Mutating a minibinder against an Amycolatopsis anti-sigma factor antagonist

Target, the anti-sigma factor antagonist: MTPQPPVPHPGSLSLSTHWPEPDVVVLSVAGDLDMLTSPQLSESLQKLLERSPRRIVVDLTKVDFLGSAGLAALVTAHERVESRESLRIVASARETQRAFQMTGLDELLALYPTAEAALADG

Starting binder: SEESEEDSARIAIVERILRRMLEYLEEEAGEDDEEVEEILERIKEILSNKLNYEELLEKASEVYDEVMEKFEEAEQQ

All structures and binding changes described here were computed, not measured in the lab.

1. As a variant of the starting binder, the mutant with E to D at position 75 was predicted to bind more strongly, and it became the parent sequence. In the binder's third helix, E75 had formed salt bridges with target R94 and R98. D75 kept the bridge to R98 and packed against R94. The shorter acid may have fitted more comfortably beside these arginines.

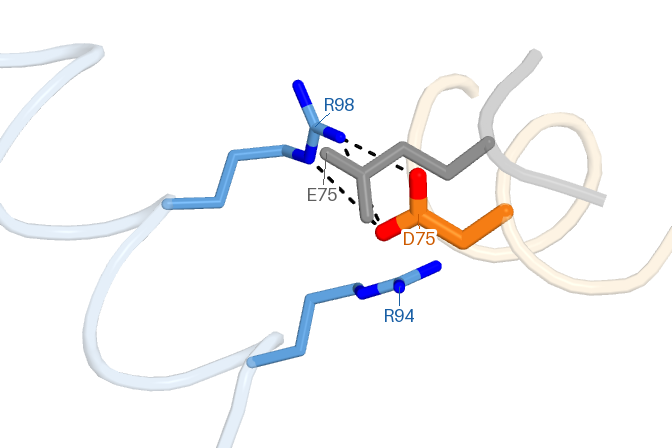
E to D at position 75 beside target R94 and R98, with the old side chain gray, the new one orange and target residues blue. In every panel, a dashed line is a polar contact in that particular model; a bond that most other predictions lack is treated as absent in the text.

2. After E to K at position 54 and A to K at position 60, modelled binding moved downward, and the parent sequence stayed. K54 lost a marginal contact with target M35, while K60 gained a hydrogen bond to target S68. In the first helix, binder I13 came away from target A72, V75 and T76, a loss that may have outweighed the new bond.

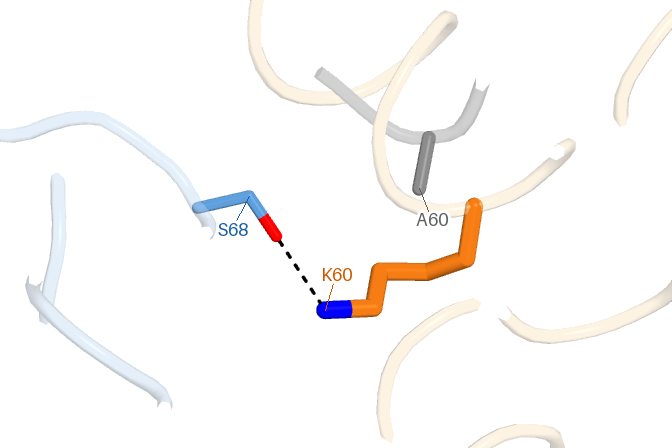
A to K at position 60, with target S68.

3. With the parent sequence as the baseline, Y to K at position 24 left predicted affinity about level and was not adopted. Y24, in the first helix, had hydrogen-bonded to target R98 and packed against Q101 and M102. The lysine kept only the M102 contact, suggesting that the ring and its hydrogen bond were dispensable.

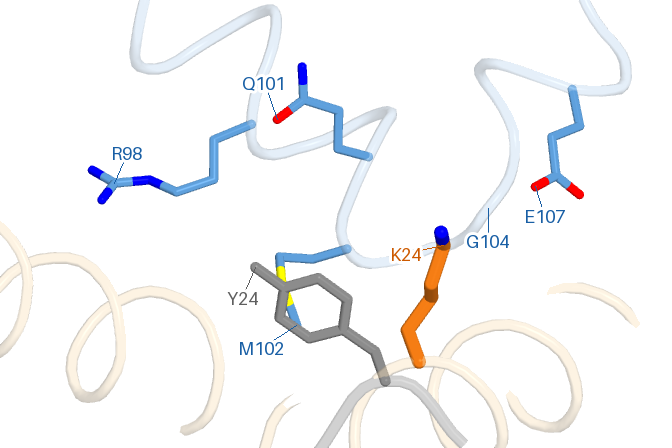
Y to K at position 24, with target R98, Q101 and M102.

4. Swapping M to G at position 68 left a far weaker binder in the prediction, so the methionine stayed. It had reached from the third helix to target E95, A99 and M102, whereas glycine only grazed M102. Removing the side chain probably left a gap in the interface, and glycine also tends to destabilize helices.

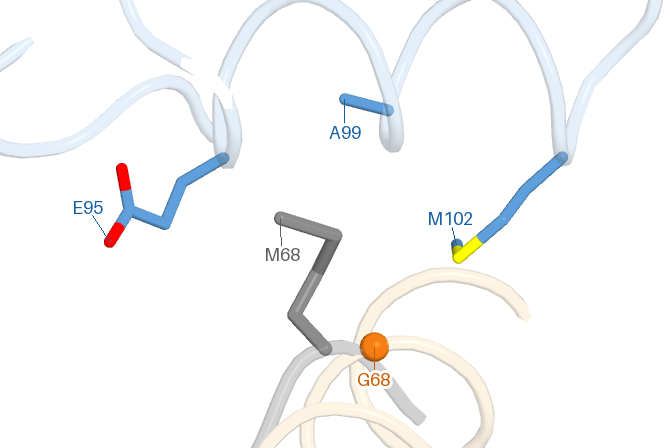
M to G at position 68, with target E95, A99 and M102.

5. The expected effect on affinity of Y to M at position 24, S to V at position 61 and Y to T at position 64 was severely detrimental, and the mutant was dropped. In the parent sequence, S61 hydrogen-bonded to target S68, a bond valine cannot make. Binder Y64 lay against target L66, G67, S68, L71, M102 and T103. The mutant could not be placed reliably on the target, so its contacts could not explain the loss.

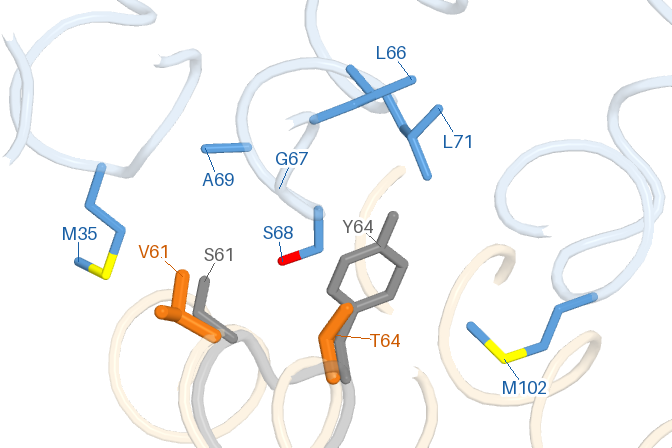
Y to T at position 64 and S to V at position 61, laid onto the earlier design's pose, with target L66, G67, S68 and L71.

6. The mutant with R to L at position 20 was a weaker predicted binder than the parent sequence and was set aside. R20, in the first helix, had packed against target T103 and formed a salt bridge with E107. Leucine exchanged both for contact with target L105, and binder I17 also lost touch with T103. A purely nonpolar side chain may have suited this partly polar edge poorly.

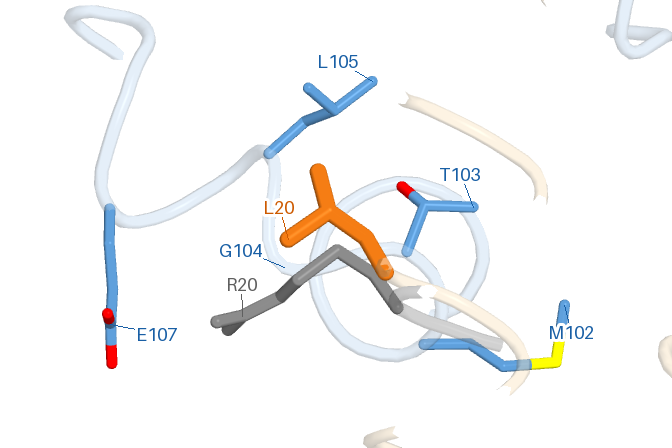
R to L at position 20, with target T103, L105 and E107.

7. With R to Y at position 20, S to W at position 61 and F to E at position 71, computed binding fell, and the mutations were not kept. Y20 hydrogen-bonded to target E107, W61 packed against target S68, L71 and A72, and E71 formed a salt bridge with target R98. However, the binder shifted, and its I13 left target A72 and T76. Contacts that looked favorable individually did not add up to a better interface.

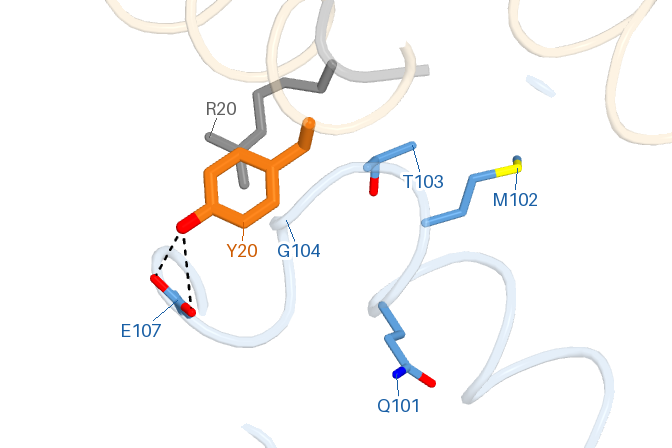
R to Y at position 20, with target T103, G104 and E107.

8. Against the same baseline, E to M at position 58 and Y to L at position 64 sharply lowered predicted affinity and were discarded. M58 only brushed target M35, on which the glutamate had rested. L64 kept just G67 from the tyrosine's broad footprint and lost the hydrogen bond to the backbone of target L66. Shrinking this footprint with little in return was a plausible cause, though neither mutation was tested alone.

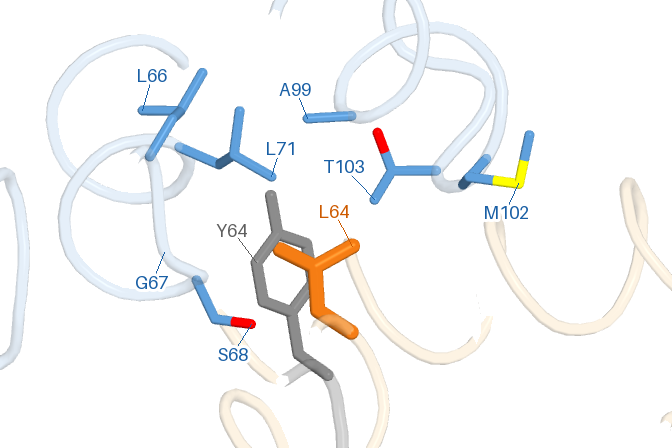
Y to L at position 64, with target L66, G67, S68, L71, M102 and T103.

9. Swapping Y to T at position 24 gave an about equally good binder in the model, and the parent sequence was retained. Like lysine, threonine touched target M102 but gave up R98 and Q101. Again binder M68 picked up R98 and binder R16 paired with target E79, which may have compensated.

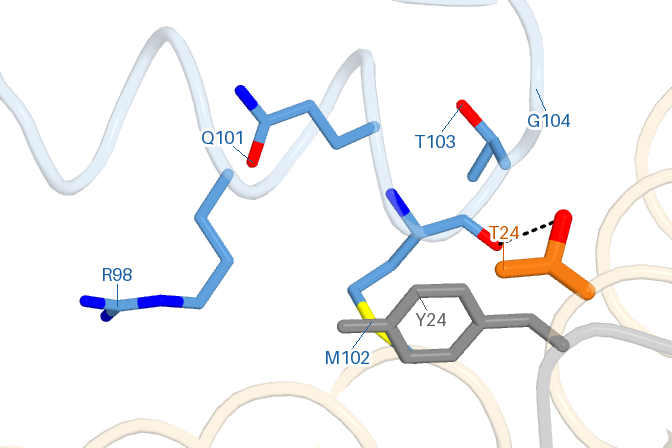
Y to T at position 24, with target R98, Q101 and M102.

10. The predicted effect of M to F at position 21, S to L at position 61 and M to W at position 68 was strongly detrimental, and none was carried forward. Both methionines had packed against target M102, and S61 had bonded to target S68. Three bulkier side chains may have crowded the interface, but no dependable binding arrangement emerged to show this.

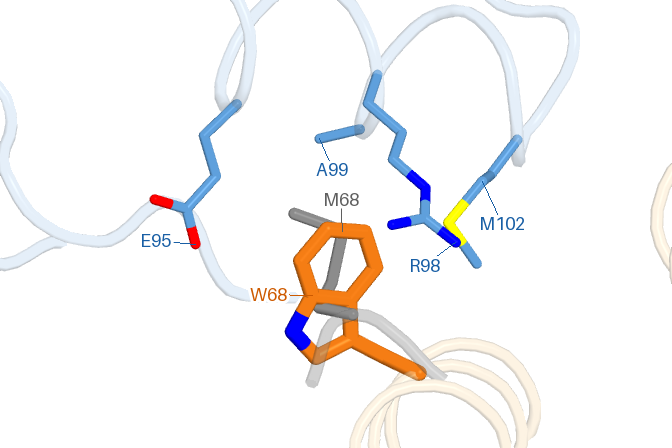
M to W at position 68, with target E95, R98, A99 and M102.

11. The mutant with V to L at position 67 and D to E at position 75 was expected to bind more weakly and was not pursued. L67 packed against target M102, as valine had, and E75 restored the salt bridge to target R94 alongside that to R98. The result agreed with the first mutant's preference for aspartate, although the leucine may also have contributed.

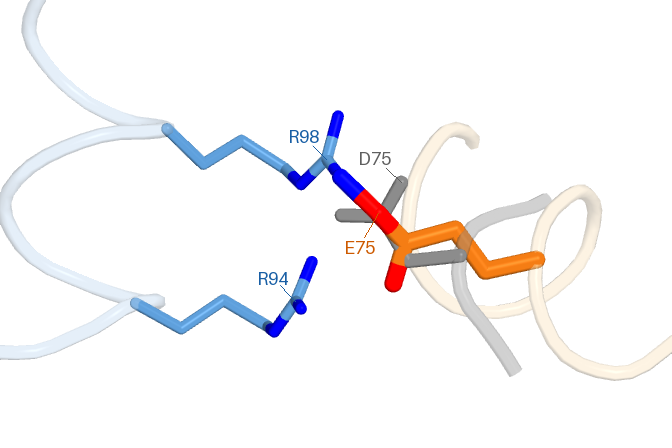
D to E at position 75, with target R94 and R98 and the old binder laid onto the new pose.

12. Modelled binding declined after Y to I at position 24 and L to I at position 57, leaving the parent sequence in place. I24 kept only target M102, as the tolerated lysine and threonine had. L57 had packed against target M35 and A69, but the differently branched isoleucine merely skimmed S68 and A69. This made position 57 the likelier cause, without proving it.

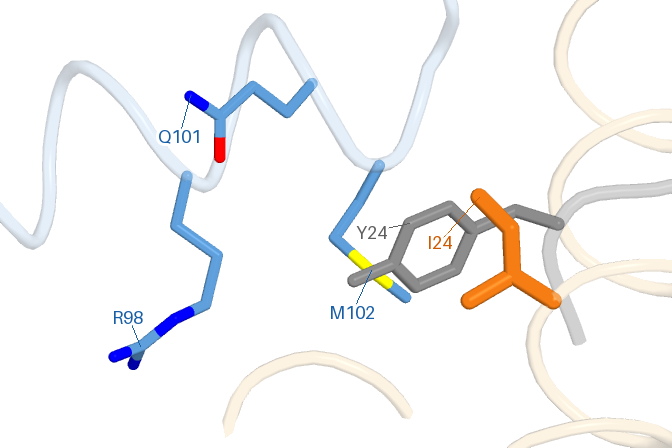
Y to I at position 24, with target R98, Q101 and M102.

13. Relative to the parent sequence, R to S at position 20 and Y to N at position 64 greatly reduced predicted affinity and were rejected. Small polar residues replaced both the arginine that reached target E107 and the ring that spanned target L66, L71 and M102. The binder's placement became too uncertain for new contacts to be read.

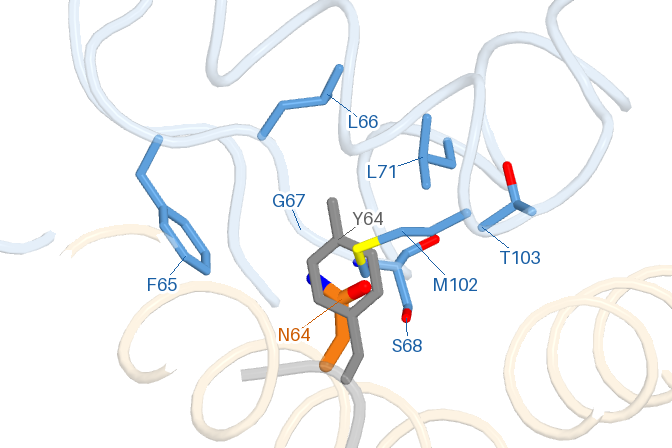
Y to N at position 64, with target L66, L71, M102 and T103.

14. Swapping E to K at position 58 and Y to F at position 64 left a weaker predicted binder, which was not kept. K58 still packed against target M35. F64 preserved most of the tyrosine's packing but, lacking a hydroxyl, lost the bond to the backbone of target L66. Either that loss or the charge reversal at position 58 could have been responsible.

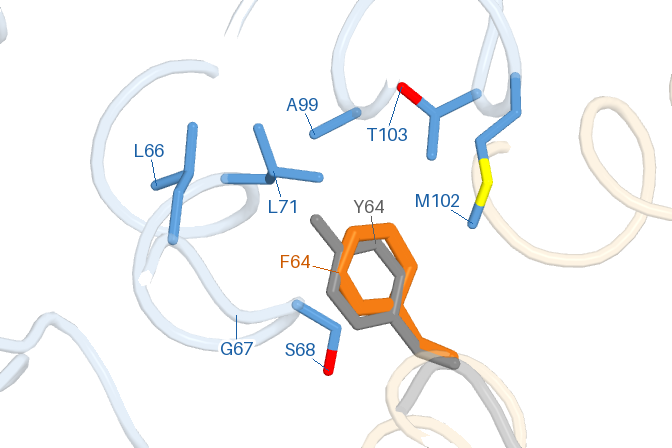
Y to F at position 64, with target L66, G67, S68, L71, M102 and T103.

15. The computed effect on affinity of R to N at position 20 and Y to I at position 64 was beneficial, and this mutant became the parent sequence. N20 lost the salt bridge to target E107 and packed against T103 and G104, while I64 touched only target S68. The binder shifted, and its I13 left target A72, T76 and E79. Binder M21 now made a backbone-to-backbone hydrogen bond with target M102, and binder D65 bonded to the backbone and side chain of target S68. The new seating seemed to make up for the tyrosine, but neither mutation could be credited alone.

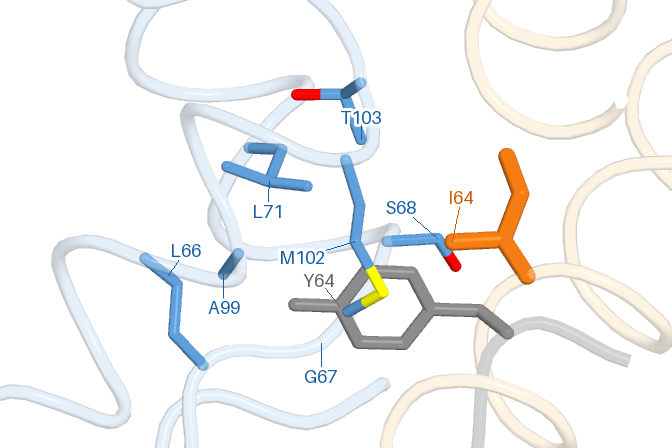
Y to I at position 64, with target L66, G67, S68, L71, M102 and T103.

16. As a variant of this new parent sequence, the mutant with I to F at position 13, V to A at position 67 and E to K at position 72 was a stronger predicted binder, and it took over as parent. F13 kept target V75 and also reached L108, while A67 largely withdrew from target M102. E72 had lain at the fringe of target D64 and F65, whereas K72 rested against target E95. Wider nonpolar packing and a positive charge beside an acid may both have helped, but their shares were not separated.

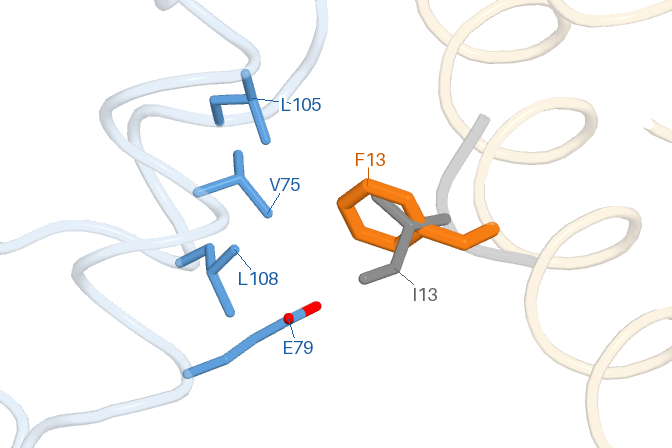
I to F at position 13, with target V75 and L108.

17. After D to S at position 65 and E to L at position 69, modelled binding dropped steeply, and both were discarded. S65 packed against target F65 but lost the aspartate's hydrogen bonds to target S68. L69 did not hold the glutamate's contact with target F65. The lost bonds offered a likely explanation, as they may have anchored the shifted binder, although position 69 could have mattered too.

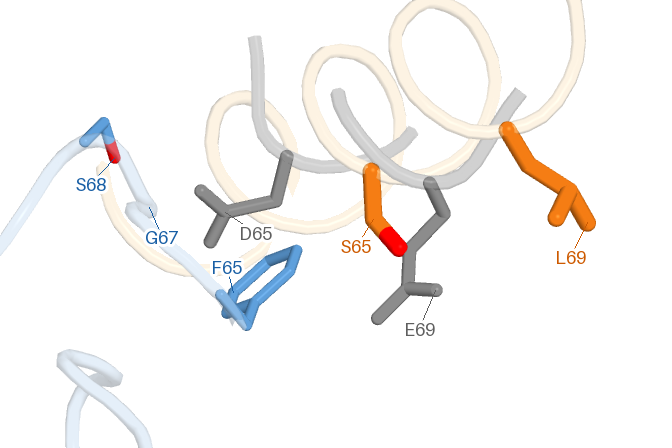
D to S at position 65 and E to L at position 69, with target F65, G67 and S68.

18. With the parent sequence as the baseline, M to Q at position 68 and E to R at position 69 kept predicted affinity about the same and were not adopted. Q68 preserved the methionine's packing against target F65 and A99, adding M102 and a hydrogen bond to the L66 backbone. R69 lay against target F65 as glutamate had, despite the opposite charge. Binder D75 lost its packing against target R94 and E95, perhaps offsetting the gains.

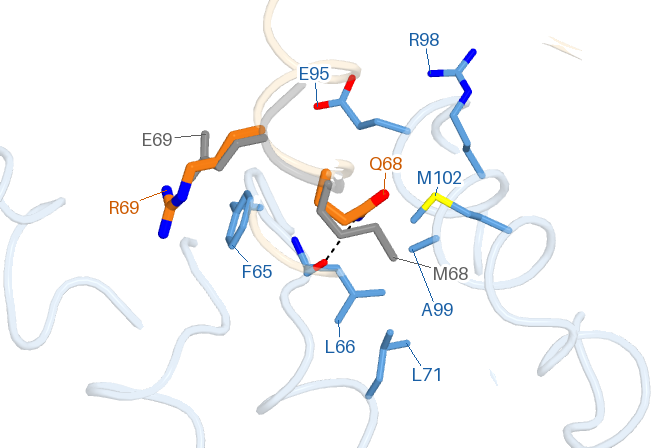
M to Q at position 68 and E to R at position 69, with target F65, L66, A99 and M102.

19. Swapping M to Q at position 68 alone also left an about equally good binder in the prediction, and the parent sequence stood. Glutamine packed as before and bonded to the backbones of target L66 and E95, while binder D75 lost the same contacts. A flexible side chain of methionine's size evidently sufficed, even if polar. The matching outcomes also implied that arginine at position 69 had made little difference.

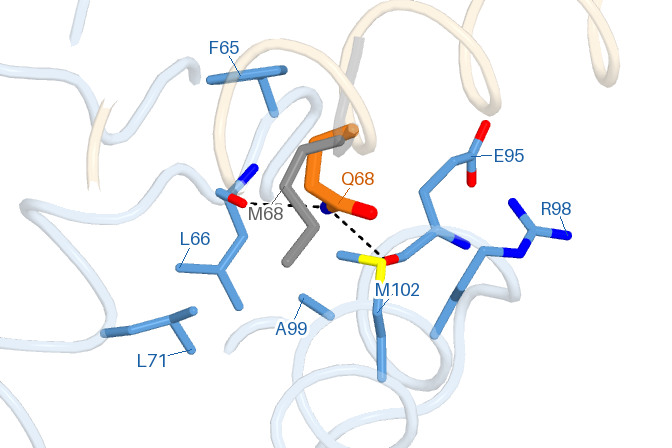
M to Q at position 68, with target F65, L66, E95, A99 and M102.

The best design was mutant 16, predicted to bind far more strongly than the starting binder. It carried I to F at position 13, R to N at position 20, Y to I at position 64, V to A at position 67, E to K at position 72 and E to D at position 75.

Final binder: SEESEEDSARIAFVERILRNMLEYLEEEAGEDDEEVEEILERIKEILSNKLNYEELLEKASEVIDEAMEKFKEADQQ

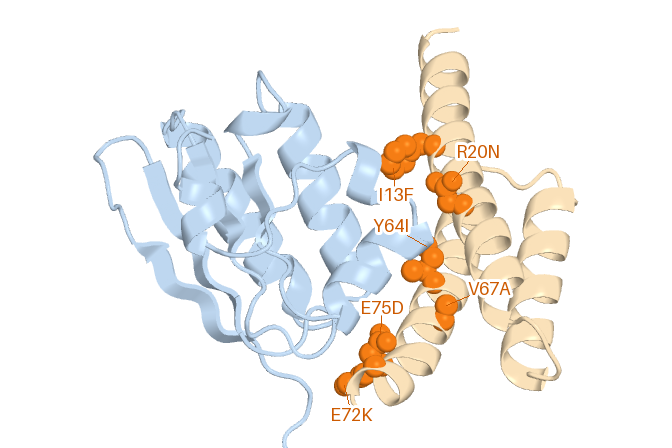
The final complex, with the target pale blue, the binder pale orange and side chains that differ from the start as orange spheres.

The predictions favored a binder whose first and third helices gathered around target M102 and its neighbors. In the first helix, a large nonpolar F13 covered target V75 and L108, I17 packed against T103, and M21 lay close enough to M102 for a backbone hydrogen bond. A compact, polar N20 bonded to the T103 backbone. Position 24 was permissive, at least before the binder shifted.

In the third helix, the predictions favored a short acid at position 75 facing target R98, the only gain traced to a single mutation. They also supported a hydrogen-bond acceptor, D65, at target S68, and a medium-length flexible residue, M or Q, at position 68 over target F65 and A99. Binder F71 covered target R98 and M102, and a basic K72 sat beside target E95. Position 64 depended on context: tyrosine suited the original seating, and isoleucine succeeded in combination with N20.

The changes to avoid, by these predictions, were glycine at position 68, leucine at position 20, and the joint replacement of D65 and E69 with serine and leucine. Combinations that put bulkier side chains at position 61 also fared poorly. Extra salt bridges or hydrogen bonds did not by themselves ensure a predicted gain, which appeared to depend on how both helices sat on the target.